The starting design is a nanobody directed at a bacterial antibiotic acetyltransferase.

Target: MLLKEYLKRWMWFKKKVKVMPGTIINGNTTIGFNSYVGYNCIISWSTIGNYVSIANNVNIGHGEHLTNDISTNVFFYKDKSVLTQLPIVIEDDVWIGTGAIILRGLKVGRGAIIGAGAVVTKDVPPYAIVVGVPARILRYRFDSSCILNIEKTSWWNLDVDEANKVIEKLREENIE

Starting binder: EVQLVESGGGLVQAGGSLRLSCVASGIDIGDYLLAWYRQPPGNERDWVATILRDSTYYADSVKGRFTVSRDNAKNTLYLQMNSLEPEDTATYYCWDNAEDIWGQGTLVTVSS

Structure prediction before any mutation:
């Protein structure tokens, strides 16, 4: 194991991050604590928050070619960095279903759910469930008053034991 | 009674700008999740932008050109629309997730 791969794995261990075999994490991708990344994913130039769950075969932030130039071939680009610009933000408590694709330059809001096989081409609002190709909002997980009650706790910033206490209290308050 | 009233629509030339307002009454919008949607002529409503607390999210077609914001002191949600294109022609609605309430809409027409 190369030294920098060992250091990356050690940093993930300290944050209680699991990254399963076959997954490639490229660029300056960061992963928040208590997050999970499944098998055979390719994730590039992303900021991933806490308590994120990424299933298998997910692609986030792969290179994108120009659509409005005469040619789509990078041989003819004046600035090749265009392929890898526009970072991605995956906020806390997001669940990304197996086989999903997330394009560059997007923000996936806290607590959102990306349906299996979805192709995400625009930002995803927090607590939204999006599905399909291209992905569209199917519904929201909660109404806004419930969302705000959850948001006020900032539970995703807590360790698992403290987060669990907060979540149990929220369940009791939001049963209705 | 909770009500949302949109304003600021009108006729504008391509490349121009408009700022839409959505004034809420009957609730304090606070940090609630609020959104703008639009309905182009003959089409379904389409999501435009969402704000929750200080975080904002945009549809791909408007990102970089539109900005959603709020002023809690005025109980008002805004949509600043820059670099307008004919494809932005639609009736714009604000939406409150808490009550699942829509305003009456404000028409934006972008001419070439």

Residues are numbered sequentially along each chain, not by an antibody scheme. The binder's CDR2 lies across target Asp123 to Tyr127 and reaches Glu151 in a nearby helix. CDR1 and CDR3 meet the stretch from target Tyr140 to Leu148, while framework Trp47 covers target Lys122, Asp123, Pro125 and Ile137. All structures and effects described here come from a prediction model and may not reflect real binding.

## Positions 32 and 97

Problem: Binder Tyr32 rests on target Ser144 and Leu148. Binder Asn97 hydrogen-bonds to the target's Phe142 backbone and touches Asp143 and Ser144. Would changing tyrosine 32 to histidine and asparagine 97 to valine hurt the predicted grip?

Solution: Yes, badly. The model cannot place this mutant reliably. Valine's side chain cannot hydrogen-bond, which may matter, but the two substitutions cannot be judged separately.

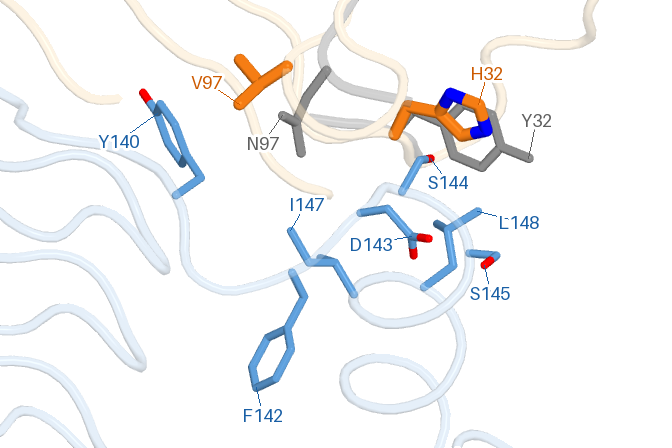
Tyrosine 32 to histidine and asparagine 97 to valine near target Phe142, Ser144 and Leu148, with old side chains gray, new ones orange and target residues blue. In every panel, a dashed line is a polar contact in that particular model; the text goes by what most predictions agree on, which may be fewer bonds.

## Positions 32 and 58

Problem: Binder Tyr32 lies against the target helix, and binder Tyr58 bonds through its backbone to target Asp123. Is there any benefit from tyrosine 32 to leucine with tyrosine 58 to phenylalanine?

Solution: Yes, a predicted benefit, and this mutant becomes the current lead. Leu32 touches target Ser145 as well as Ser144 and Leu148, and Phe58 keeps the backbone bonds, though binder Leu33 loses its bond to Ser144. Leucine may fit the helix better, but the credit belongs to the pair.

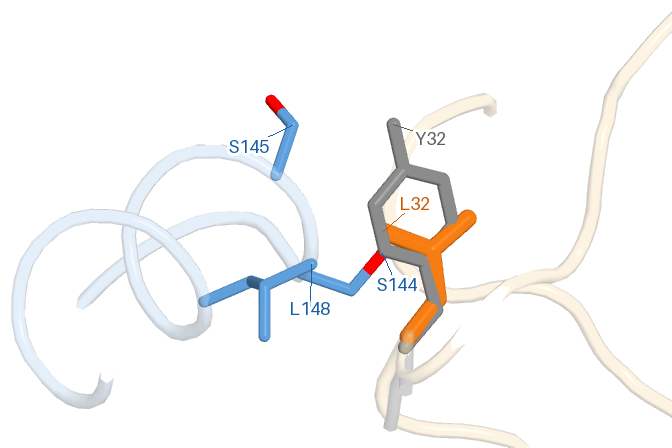
Tyrosine 32 to leucine beside target Ser144, Ser145 and Leu148.

## Position 33

Problem: Binder Leu33, in CDR1, leans on target Tyr140. Is predicted binding gained or reduced with leucine 33 to isoleucine?

Solution: Greatly reduced. Ile33 meets target Ile147 instead of Tyr140, and binder Arg53 loses contact with target Leu148. Isoleucine branches closer to the backbone than leucine, which probably steers its bulk away from the tyrosine ring.

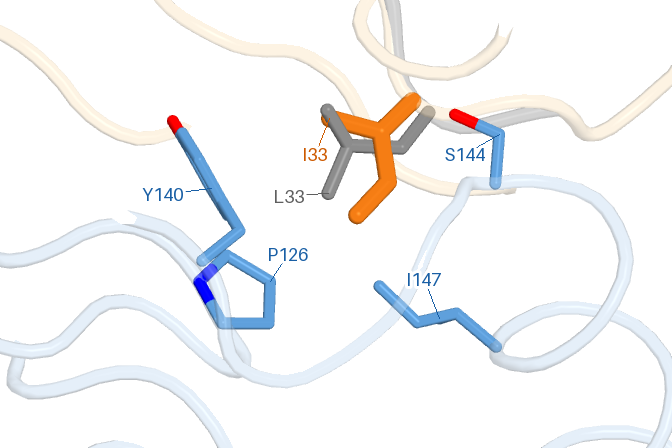
Leucine 33 to isoleucine near target Tyr140 and Ile147.

## Positions 33 and 97

Problem: Binder Leu33 and Asn97 sit against target Tyr140 and Phe142, respectively. With leucine 33 to tyrosine and asparagine 97 to tyrosine, is the mutant predicted to be tighter or looser than the current lead?

Solution: Much looser, and no dependable binding arrangement emerges. Two aromatic rings may crowd this patch, though either alone could be responsible.

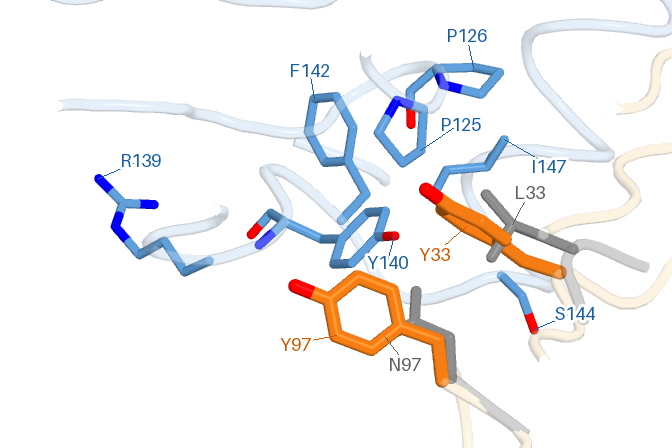
Leucine 33 to tyrosine and asparagine 97 to tyrosine, laid onto the earlier design's pose near target Tyr140 and Phe142.

## Positions 50 and 97

Problem: Binder Thr50 touches target Pro125, and binder Asn97 bonds to the target's Phe142 backbone. Do threonine 50 to methionine and asparagine 97 to serine make a stronger or weaker binder?

Solution: Far weaker, by prediction, and its position on the target is uncertain. Methionine may be too long for the space at Pro125, or serine too short to reach the backbone.

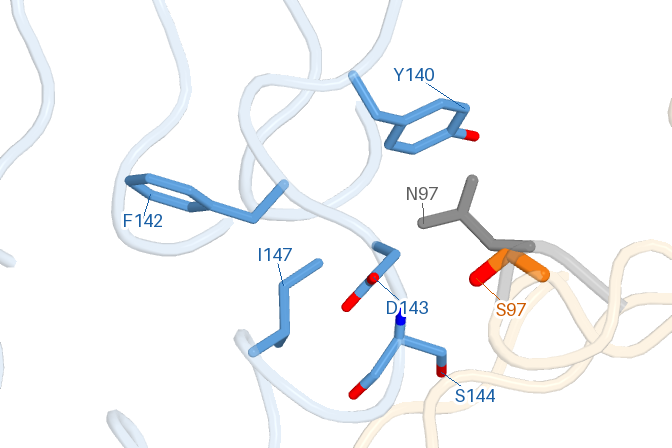
Asparagine 97 to serine near target Phe142, Asp143 and Ser144.

## Position 32

Problem: Binder Leu32 contacts target Ser144, Ser145 and Leu148. How does leucine 32 to tryptophan affect affinity?

Solution: Predicted affinity decreases. Trp32 retains only Ser144, and the return of binder Leu33's backbone bond to that serine does not compensate. The broad, rigid ring probably follows the helix surface less well than leucine.

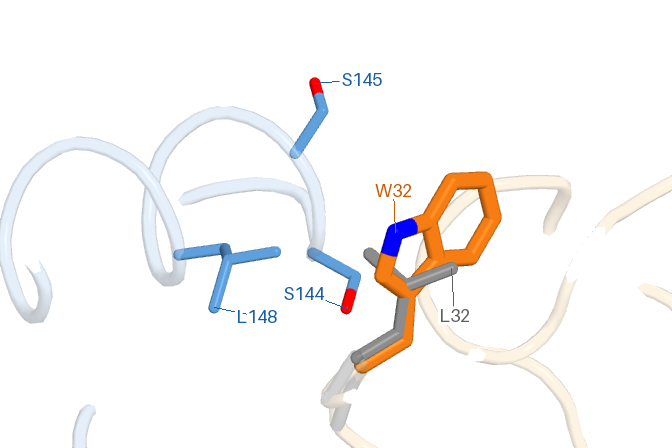
Leucine 32 to tryptophan beside target Ser144, Ser145 and Leu148.

## Position 52

Problem: Binder Leu52, in CDR2, nestles among target Pro126, Ile147 and Glu151. Would leucine 52 to isoleucine hurt the grip?

Solution: Yes, it is expected to weaken binding sharply. Ile52 keeps Pro126 and Ile147 but loses Glu151, and binder Lys63 lies less closely against target Asp123. The two side chains are equal in size and similarly hydrophobic, so shape is the likely cause.

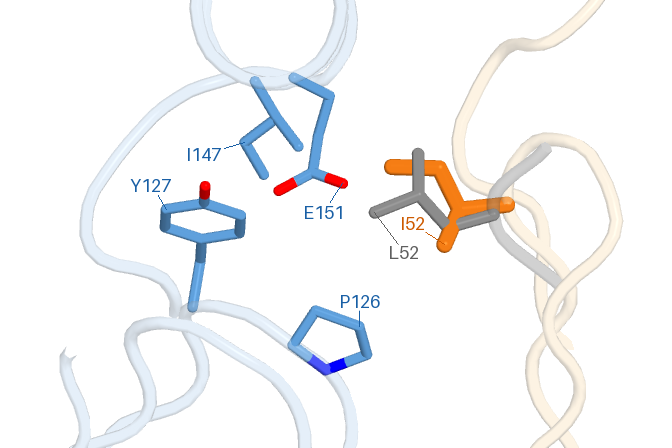
Leucine 52 to isoleucine among target Pro126, Tyr127, Ile147 and Glu151.

## Position 59

Problem: Binder Ala59 only grazes target Lys122. Is there any benefit from alanine 59 to threonine?

Solution: Yes, binding is predicted to improve, and this mutant becomes the current lead. Thr59 is just as marginal a contact, so it does not directly explain the gain. A salt bridge appears between binder framework Asp46 and target Arg136, perhaps through a small shift in how the binder sits.

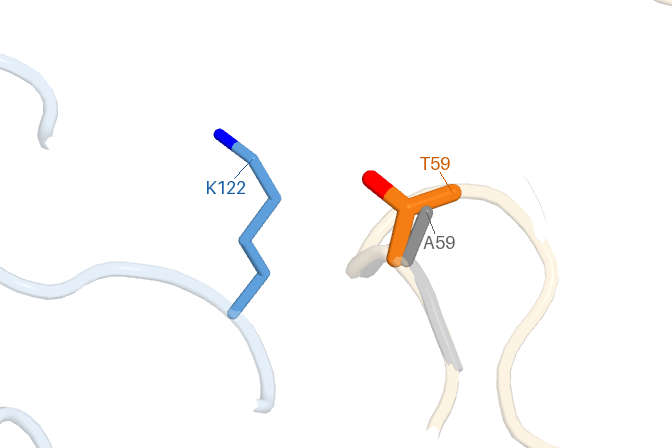
Alanine 59 to threonine near target Lys122.

## Positions 31 and 57

Problem: Binder Asp31 touches target Leu148. Binder Tyr57 hydrogen-bonds to target Glu91 and lies against Lys107, Gly109, Asp123, Pro125 and Pro126. Is binding gained or reduced with aspartate 31 to glutamate and tyrosine 57 to phenylalanine?

Solution: Neither; predicted binding is about the same, and the current lead stays. Glu31 still touches Leu148, while Phe57 gives up Glu91 but keeps the other contacts. The ring seems to matter more than its hydroxyl, unless Glu31 offsets a loss.

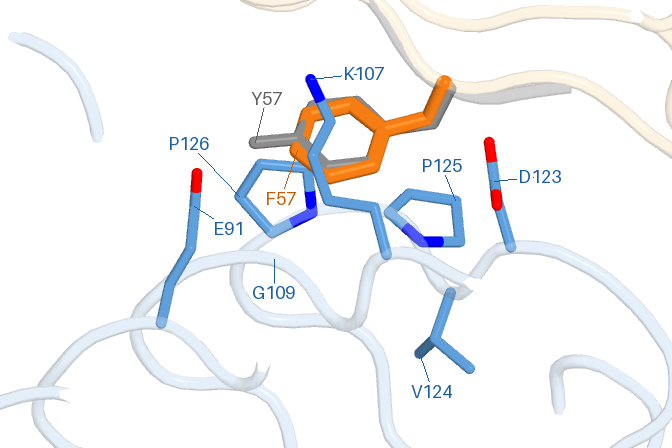
Tyrosine 57 to phenylalanine near target Glu91, Lys107, Pro125 and Pro126.

## Position 52 alongside Thr59

Problem: In the lead carrying Thr59, binder Leu52 still meets target Pro126, Ile147 and Glu151. Does leucine 52 to isoleucine now give a tighter or looser binder?

Solution: Much looser again, the model predicts. Ile52 misses Glu151, binder Leu32 loses target Leu148, and binder Asn97 moves its hydrogen bond from the target's Phe142 backbone to that of Ser144. The repeated loss strengthens the case for leucine's shape.

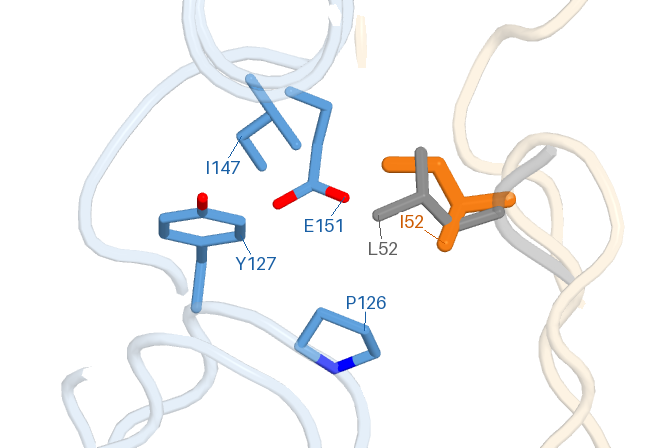
Leucine 52 to isoleucine near target Pro126, Ile147 and Glu151.

## Positions 52 and 98

Problem: Binder Leu52 lies between target Pro126 and the helix, and binder Ala98 bonds through its backbone to target Ser144. Do leucine 52 to tyrosine and alanine 98 to arginine make a stronger or weaker binder?

Solution: Far weaker in the prediction. Tyr52 adds a hydrogen bond to target Glu151, and Arg98 lies against Ser144 and Ser145. However, binder Leu32 and Arg53 both lose target Leu148, and Arg53 loses its bond to the Glu151 backbone. Either larger side chain may be displacing its neighbours from the helix.

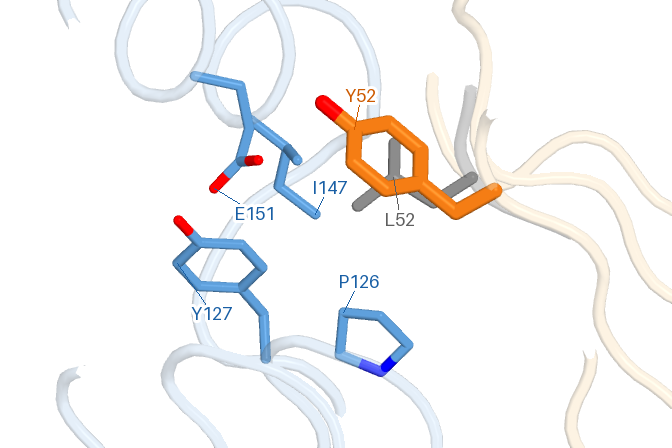
Leucine 52 to tyrosine among target Pro126, Tyr127, Ile147 and Glu151.

## Position 53

Problem: Binder Arg53 lies along target Leu148 and Glu151 and bonds to the Glu151 backbone. What does arginine 53 to aspartate do to affinity?

Solution: Predicted affinity falls steeply. Asp53 makes no lasting contact, binder Leu32 loses Leu148, and the salt bridge from binder Asp46 to target Arg136 disappears. Aspartate is probably too short, and the target glutamate would repel its charge.

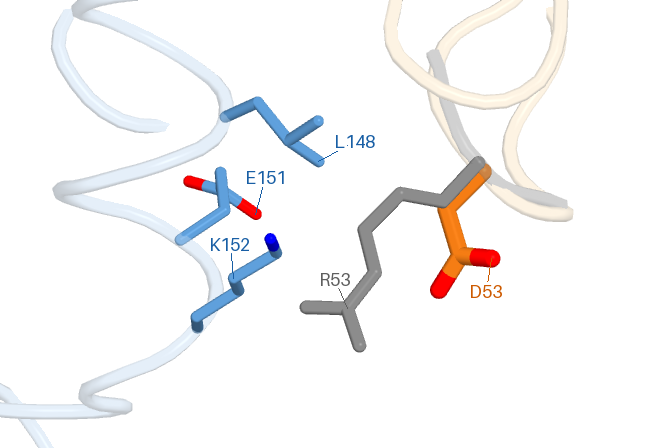
Arginine 53 to aspartate near target Leu148, Glu151 and Lys152.

## Positions 32 and 59

Problem: Binder Leu32 covers target Ser144, Ser145 and Leu148, while binder Thr59 skims target Lys122. Would leucine 32 to serine with threonine 59 to lysine hurt the grip?

Solution: Yes, the predicted loss is large. Ser32 only brushes the helix, binder Asp31 loses Leu148, and Lys59 comes up against Lys122. Lost hydrophobic contact and neighbouring positive charges could both contribute.

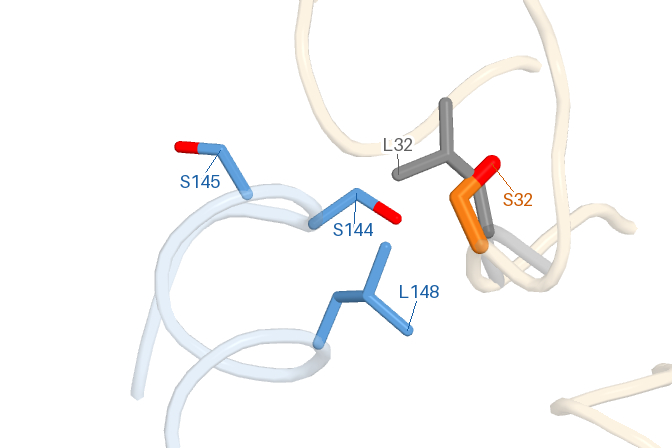
Leucine 32 to serine beside target Ser144, Ser145 and Leu148.

## Positions 33 and 58

Problem: Binder Leu33 touches target Tyr140, and binder Phe58 pairs its backbone with target Asp123. Is there any benefit from leucine 33 to valine with phenylalanine 58 to aspartate?

Solution: None; the pair is a serious predicted liability. Val33 trades Tyr140 for Ser144 and Ile147, echoing isoleucine. Asp58 keeps the backbone bonds but puts a negative charge near Asp123, and binder Asp46 loses its salt bridge. Either substitution could explain the drop.

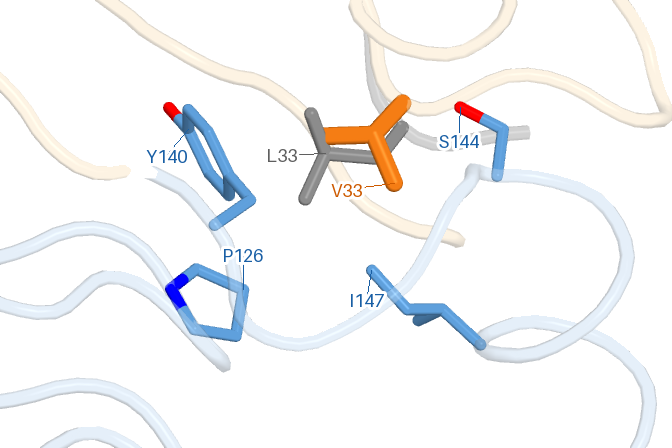
Leucine 33 to valine near target Tyr140, Ser144 and Ile147.

## Position 97

Problem: Binder Asn97 touches target Tyr140 and Asp143 and bonds to the Phe142 backbone. Is binding gained or reduced with asparagine 97 to leucine?

Solution: Reduced, according to the model. Leu97 contacts Tyr140 and Ser144 but cannot make the hydrogen bond, and binder Asp31 loses target Leu148. Since leucine is similar in size, the missing amide is the likely cause.

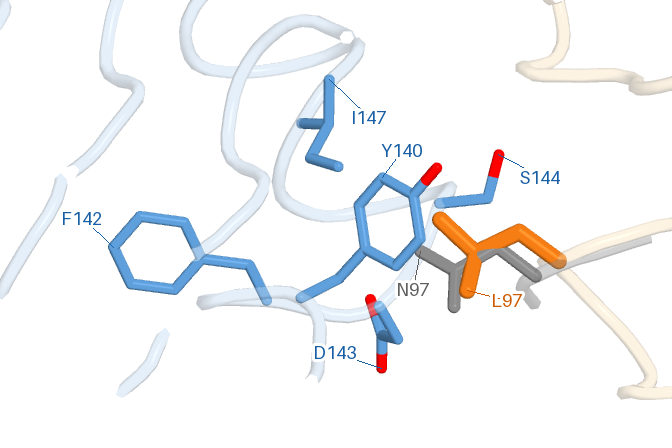
Asparagine 97 to leucine near target Tyr140, Phe142 and Ser144.

## Positions 56 and 57

Problem: Binder Thr56 bonds through its backbone to target Lys107, and binder Tyr57 spans target Glu91 to Pro126. Do threonine 56 to aspartate and tyrosine 57 to proline give a tighter or looser binder?

Solution: Far looser by prediction, with no trustworthy placement on the target. Proline removes the aromatic ring and constrains the backbone, which may distort CDR2, though the aspartate could also contribute.

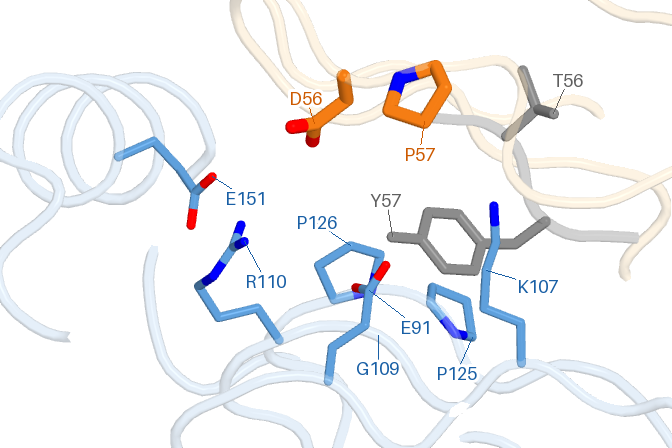
Threonine 56 to aspartate and tyrosine 57 to proline, laid onto the earlier design's pose near target Glu91, Lys107 and Pro125.

## What the predictions favor

The best design carries tyrosine 32 to leucine, tyrosine 58 to phenylalanine and alanine 59 to threonine. It is predicted to bind far better than the start, with a confidently modelled interface.

Final binder: EVQLVESGGGLVQAGGSLRLSCVASGIDIGDLLLAWYRQPPGNERDWVATILRDSTYFTDSVKGRFTVSRDNAKNTLYLQMNSLEPEDTATYYCWDNAEDIWGQGTLVTVSS

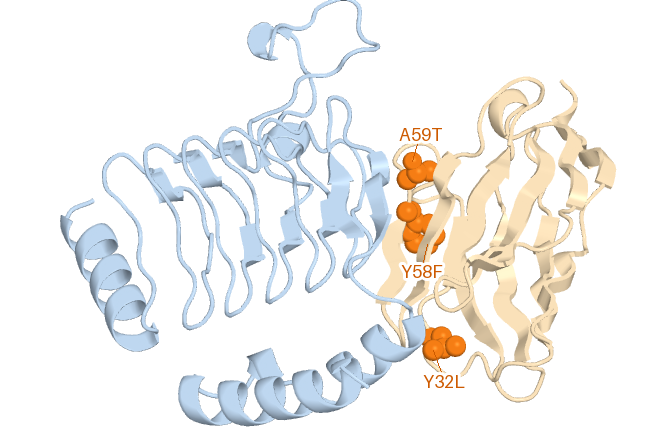
The final complex, with the target pale blue, the binder pale orange and side chains that differ from the start as orange spheres.

Along the target helix and the loop before it, the predictions favor leucines at binder positions 32, 33 and 52, facing target Leu148, Tyr140 and Ile147, respectively. They also favor binder Arg53 reaching target Glu151, and the amide of binder Asn97 bonding to the target's Phe142 backbone.

Around target Asp123 to Pro126, they favor an aromatic ring at binder position 57 and backbone pairing from Phe58, with Thr59 alongside. Binder Trp47, Lys63 and Asp46 add framework contacts but were never varied.

The substitutions to avoid are branching next to the backbone at 33 or 52, tryptophan at 32, aspartate at 53 and leucine at 97. Proline at 57 and like charges facing target Lys122 or Asp123 are also suspect, although they were tested only alongside other substitutions.